Mutating a minibinder against a Eubacteriales phosphatase

The target is a phosphatase from Eubacteriales, possibly a single domain of it: MQKNIILDFDGTLIDTERVMMRSVMEYAEMNGVPNDEEFMLKFVGVSPQYIAGLMKDRFGADFDAVGFINGAVDYFNKTLVTRPTPLMDGAKELLEFLKNDGWYMGLATSTYRKIVDFELKYHDIAKYFDVVVCGNEVEHTKPSPEIYLKTAGLMGVLPKNCFALEDSTVGIESALSAGMKTVAIPDLHKISDENREKCFAVVKDRYDAIRLFRSLDEKE

The starting design is a 67-residue minibinder: KVSDDEYNETLDELYDEAEDLVDAGESRDEVVEKWIEFSREYFSLEQQIETAMYGPLAWLFELFEKR

Modelled complex:
Amino acid sequence: MQKNIILDFDGTLIDTERVMMRSVMEYAEMNGVPNDEEFMLKFVGVSPQYIAGLMKDRFGADFDAVGFINGAVDYFNKTLVTRPTPLMDGAKELLEFLKNDGWYMGLATSTYRKIVDFELKYHDIAKYFDVVVCGNEVEHTKPSPEIYLKTAGLMGVLPKNCFALEDSTVGIESALSAGMKTVAIPDLHKISDENREKCFAVVKDRYDAIRLFRSLDEKE
Amino acid sequence: KVSDDEYNETLDELYDEAEDLVDAGESRDEVVEKWIEFSREYFSLEQQIETAMYGPLAWLFELFEKR
């Protein structure tokens, strides 16, 4: 088995979407808008128009959904400046395992290079990645396979000899379309049964991912 | 409003402007307010959400902390 892996960033290594979700919940509470985690999870990965529809369905057609969404974005911008985006639980453990187990590692992220460079430096995890490809460095975003193909190309490896680790529908579809052995690590994104079946494996967290990759090593 | 093709270039310019404002001694509240104003002027609501979520302002944390 060749030990090449390309990791996603947001929702896989850093807890970007949970920070956003919690910020929206804080804003809702401040403004007397009923909310709960189950309802807020429906907002992940969907358009503002769809979110507005969900809110009107729950709170009535006269609910100012657009006003709420605008205010939530403003609140998020104001609060994000004051705190870092945390790592996902087990992220450093996974990266340290992969490094010590001899994996050649790439990062393929929709996030802008300047932000990725900051987050990698802040968390002291830049050292784990041999290649980094960011959202502003490709023409077509996920679910296009472009970012995974570019990352594998820069790593000098064939896509079919790469694993990919992804938490989102568009990311999983991107890696599958690139021909990679895709490992799904679902968190906030709902992943269809069809996509789960196409994946090499589905793991519940980064510790489960470590167990998976260790088991593959032992089969050699 | 900028096209999807122009989004990344415009975002890079807004990042540079935010850094210039911090270097000029603008308060955190003033930089954030100007960022929101710029974002609303140039970006669709979907682009504004994407910008907020994948977060240009998170890296400013280090700049303000060092002050």

The site is mostly helical, with a few loops. The binder's first helix lies against target Y112 and K114, and its second against target D74, N77 and K78. Its third helix meets a patch that includes target M20, P48, I69 and F76, while the following loop and fourth helix reach target V81, I115 and F118.

Every structure and binding outcome here is computed, not measured. Each variant adds one mutation to the working design, meaning the best design so far, and is compared with it.

What does L57→W do in the loop between the binder's third and fourth helices?

Result: Predicted binding is about the same, so L57 stays. Leucine rests against target N77 and V81, and tryptophan keeps both while also reaching L80. Leucine seems to supply enough nonpolar surface already.

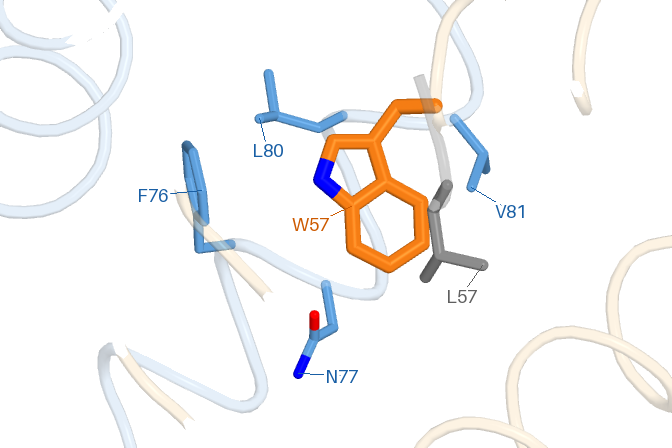
L57→W, with the old side chain in gray, the new one in orange, and target F76, N77, L80 and V81 in blue. The close-ups each come from a single predicted structure, whose polar contacts are dashed; the text counts only contacts that most of the models share.

Does removing a charge from the binder's fourth helix, with E62→Q, matter?

Result: The mutation is predicted to leave binding much as it is, and is not kept. Glutamate and glutamine are similar in shape and both lie against target F118, a contact that apparently needs no charge.

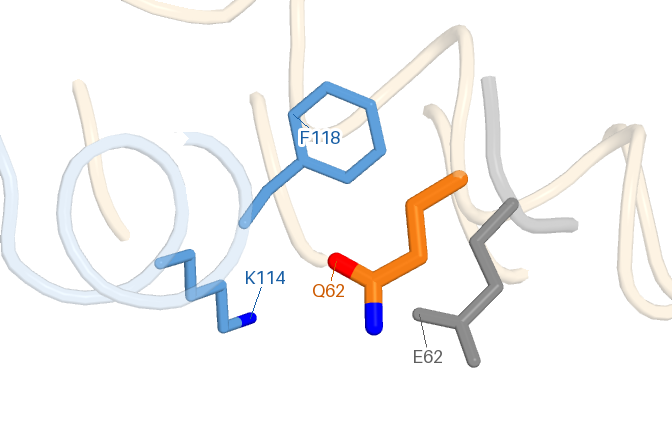
E62→Q near target K114 and F118, with the old binder overlaid on the new pose.

What about a smaller aromatic side chain in the same helix, W59→F?

Result: Modelled binding hardly changes, and W59 remains. Tryptophan touches target K114 and I115, whereas phenylalanine touches only K114. The reach to I115 appears to count for little at this stage.

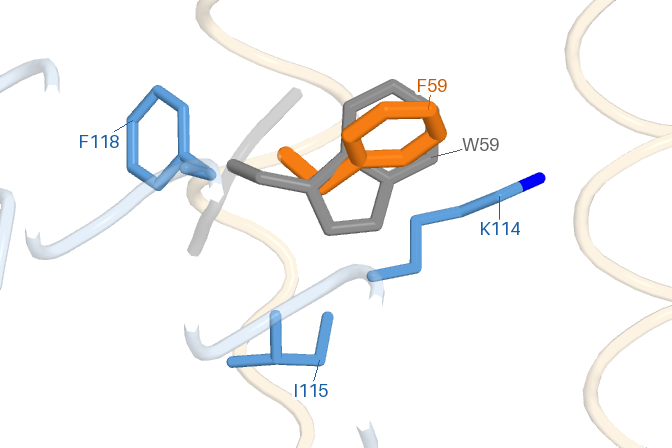
W59→F beside target K114, I115 and F118.

How does the binder's first helix respond to Y15→P?

Result: This mutation is predicted to diminish binding greatly and is dropped. Tyrosine lies against target Y112, but the proline variant cannot be placed reliably on the target. Proline lacks the backbone NH used in helical hydrogen bonds, so a disrupted helix is a likely cause.

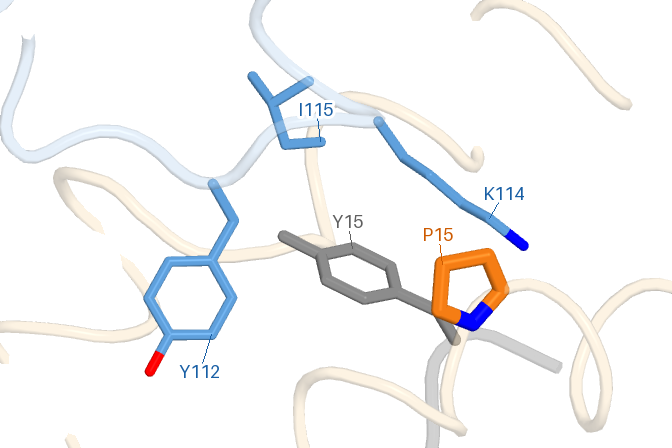
Y15→P with target Y112, K114 and I115.

And what if that position takes a larger ring system, Y15→W?

Result: Predicted binding holds level, so the working design keeps Y15. Tryptophan contacts target K114 instead of Y112, the binder shifts, and binder N8 leaves target N136. Since losing this Y112 contact is tolerated, proline's effect more plausibly comes from the backbone.

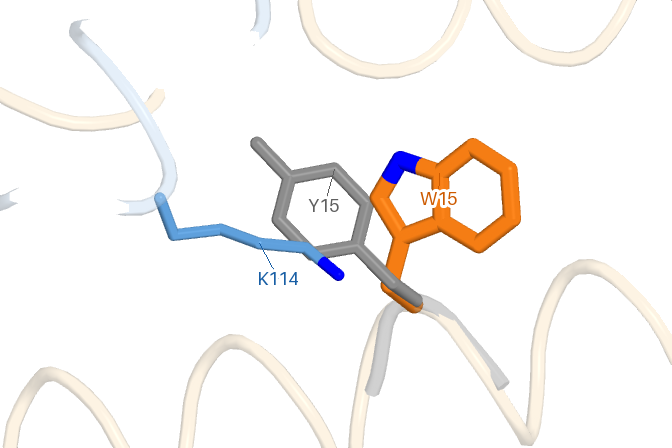
Y15→W beside target K114, with the old binder overlaid on the new pose.

What happens with D16→S, a small neutral residue in the binder's first helix?

Result: No real change in binding is predicted, and D16 stays. Aspartate forms a salt bridge with target K114, while serine has no lasting target contact. Binder E19 also pairs with that lysine, which may make the bridge dispensable.

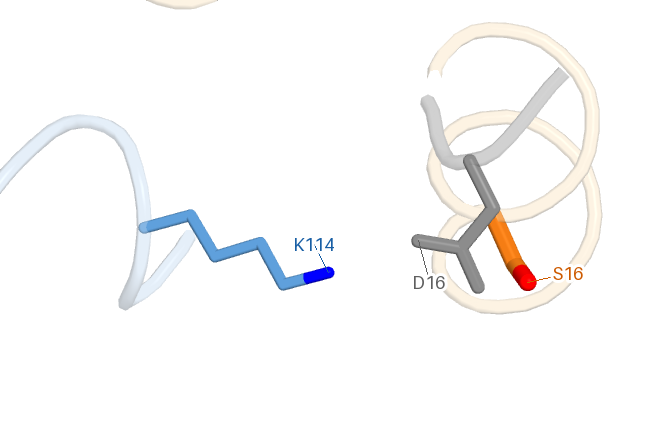
D16→S near target K114.

What comes of F61→L, which trades a ring for a branched chain in the binder's fourth helix?

Result: The mutation is predicted to boost binding and enters the working design. Phenylalanine touches target V81, yet leucine makes no consistent target contact, so the local contacts do not explain the gain. Elsewhere, binder M53 gains target T16, binder W59 gains target L80, and binder A58 forms a backbone hydrogen bond with target N77, while binder I36 loses target N77 and K78. The smaller side chain may let its neighbours settle more favorably.

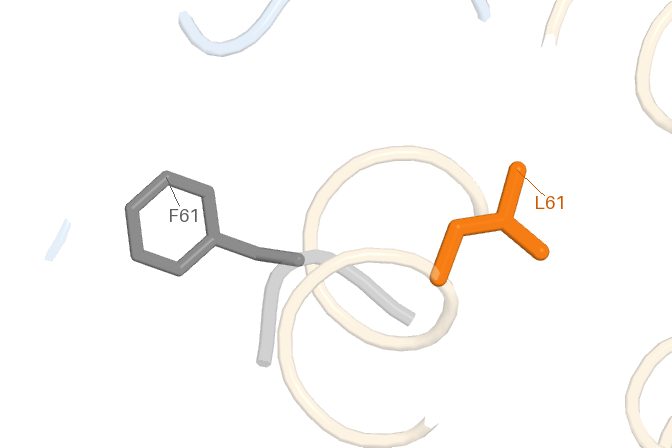
F61→L, with the old binder overlaid on the new pose and no target residue near enough to draw.

How does a long, positive side chain fare in the binder's loop, with P56→R?

Result: A boost in binding is predicted, and R56 is carried forward with L61. Proline sits against target F76 and R83. Arginine instead forms salt bridges with target D10 and E119 and lies along T16, L80 and I115. It probably suits this spot because its hydrocarbon stem can pass nonpolar residues while its charged tip meets the acids.

The pose also shifts. Binder Y15 gains target K114 and binder R28 gains target V81. Binder N8 exchanges hydrogen bonds to target G135 and V138 for one to Y112, and the backbone bond from binder A58 to target N77 is lost.

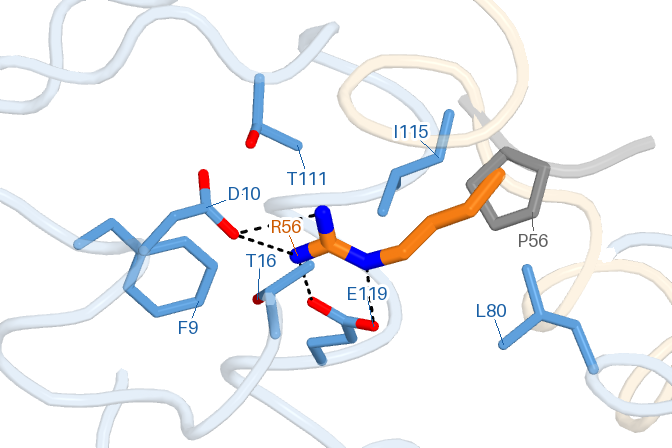
P56→R among target F9, D10, T16, L80, T111, I115 and E119.

What if the same position becomes branched and nonpolar, R56→I?

Result: Predicted binding diminishes sharply, so R56 stays. The variant has no dependable pose from which to read new contacts. Isoleucine cannot form arginine's salt bridges with target D10 and E119, and nonpolar bulk seems a poor substitute.

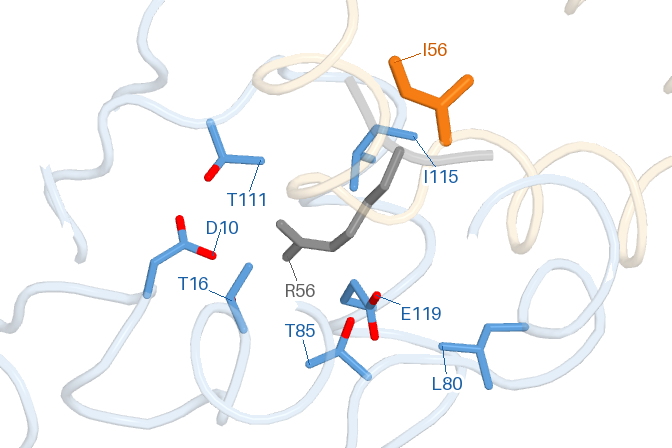
R56→I with target D10, T16, L80, T85, T111, I115 and E119.

Does moving a side-chain branch in the binder's third helix, with L45→I, make a difference?

Result: Binding is expected to stay about level, and L45 is retained. Both isomers rest on target P48 and I69, suggesting that this nonpolar patch accepts either shape.

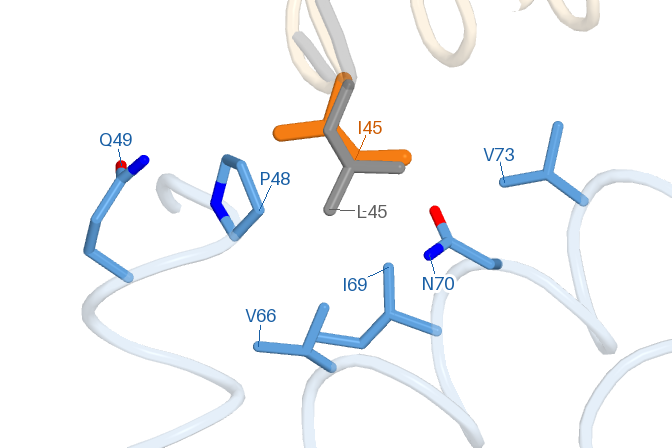
L45→I near target P48, Q49, V66, I69, N70 and V73.

What does an added hydroxyl do at the start of the binder's fourth helix, with A58→S?

Result: Serine is predicted to boost binding and joins the working design. Alanine only grazes target L80 and F118, whereas serine sits against F118 and hydrogen-bonds to target E119. Giving that acid another polar partner plausibly explains the gain, even though binder N8 loses its packing against target N136, as does binder R28 against target V81.

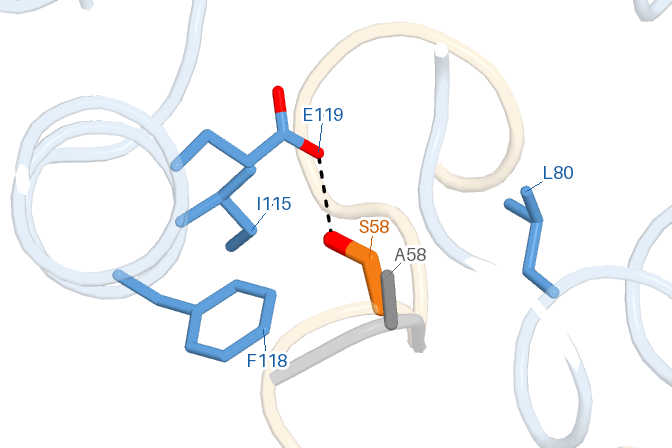
A58→S beside target L80, I115, F118 and E119.

Back in the binder's loop, what follows from shortening a side chain with R56→A?

Result: The variant shows greatly diminished predicted binding and is set aside. Alanine touches only target V81, giving up the bridges to D10 and E119 and the contacts with T16, L80 and I115. Binder Y54 also loses target S110 and T111, and target N77 contacts binder I36 in place of binder L57. Together with proline and isoleucine, this suggests that the position benefits from arginine's combined reach and charge.

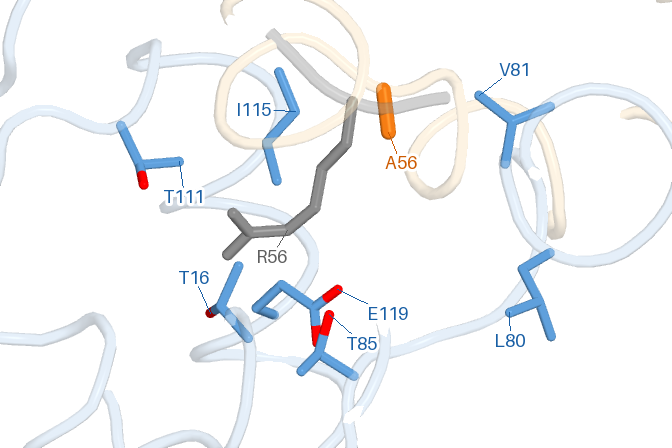
R56→A with target T16, L80, V81, T85, T111, I115 and E119.

How does alanine fare in the binder's first helix, with D12→A?

Result: Computed binding is essentially unchanged, and D12 remains. Aspartate hydrogen-bonds to target Y112, which alanine merely brushes. Changes elsewhere may balance out: for example, binder R56 gains a hydrogen bond to target T85, while binder E33 loses its salt bridge with target K78.

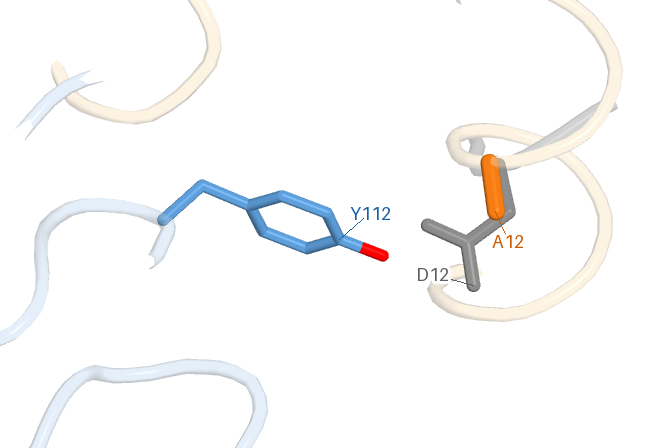
D12→A beside target Y112.

What about a polar amide in the binder's loop, L57→Q?

Result: Glutamine is predicted to diminish binding by a wide margin, so L57 stays. It keeps leucine's contact with target V81 but loses N77, and binder R28 and F64 also come to rest on V81. Tryptophan kept both contacts and was tolerated in the starting design, so the position seems to need a sizeable hydrophobic side chain.

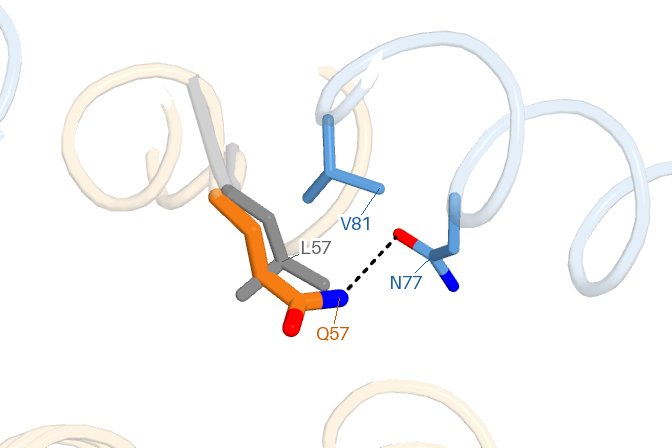
L57→Q near target N77 and V81.

What does a longer, more flexible chain do in the binder's third helix, with L45→M?

Result: The prediction shows little change in binding, and L45 is kept. Methionine retains target P48 and I69 and adds V66, while binder R40 gains target N70 and binder F64 gains target V81. Extra contacts do not necessarily mean stronger predicted binding.

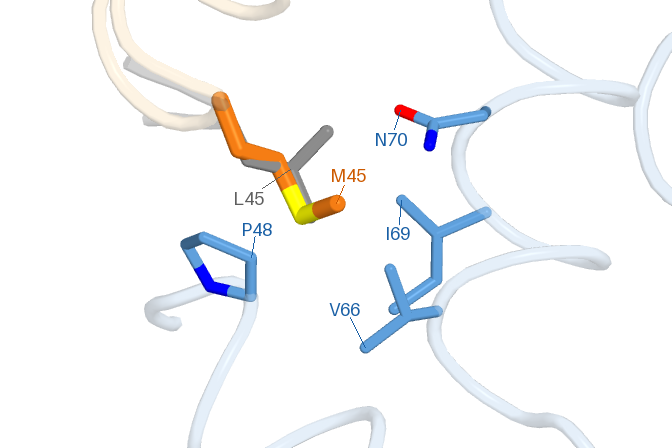
L45→M among target P48, V66, I69 and N70.

And what if the neighbouring acid becomes nonpolar, E46→I?

Result: The mutation diminishes predicted binding, so E46 stays. Both residues touch target P48, which leaves the difference unexplained locally. Elsewhere, binder L57 and S58 gain backbone hydrogen bonds with target V81 while binder R28 loses its hydrogen bond there. Binder E33 loses its bridge to target K78, and binder I36 trades target D74 for N77. This rearrangement may be unfavorable overall.

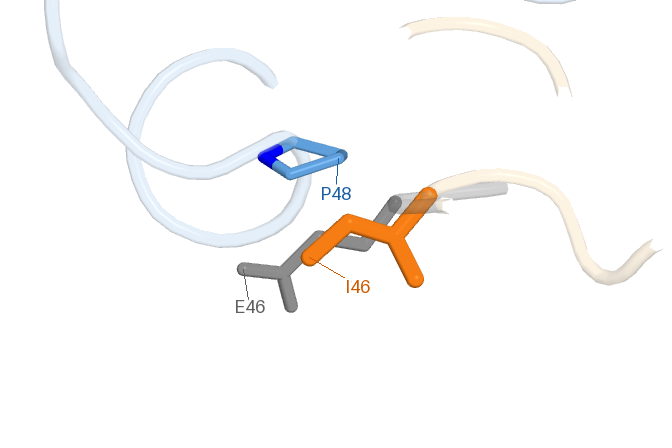
E46→I beside target P48.

The best design overall carries F61→L, P56→R and A58→S, which together are predicted to boost binding greatly over the start. Its interface is modelled with confidence, and its sequence is: KVSDDEYNETLDELYDEAEDLVDAGESRDEVVEKWIEFSREYFSLEQQIETAMYGRLSWLLELFEKR

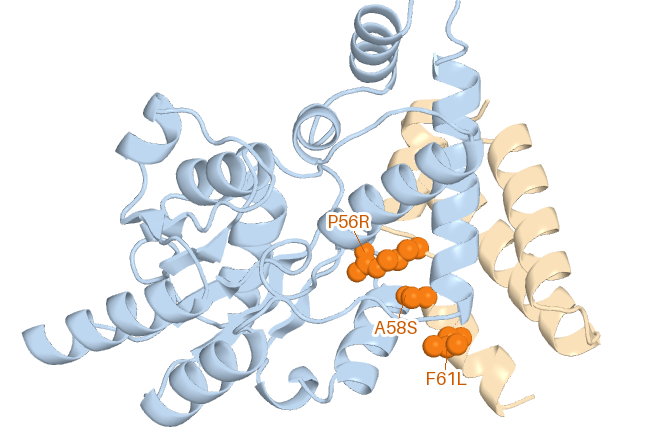
The final complex, with the target in pale blue, the binder in pale orange, and side chains that differ from the start as orange spheres.

The predictions favor a binder that offers polar partners to target D10 and E119 and covers the nonpolar surface nearby. At binder position 56 that means a long, positive arginine, and at 58 a small hydrogen-bonding serine. Position 57 favors a large hydrophobic residue against target N77 and V81. At 61, leucine is preferred to phenylalanine, and in the final model it lies against target T82, P84 and F118.

Around this core, aromatic residues at binder 15 and 59 cover the region of target Y112, K114 and I115, and a nonpolar chain at binder 45 covers target P48 and I69. Each tolerates a similar replacement, and the charges at binder 12, 16 and 62 appear individually dispensable. Binder M53 against target M20, and salt bridges from binder E19, E33 and R40 to target K114, K78 and D74 respectively, are also present, though no variant tests them directly. The predictions argue against proline at binder 15, isoleucine at 46, alanine or isoleucine at 56, and glutamine at 57.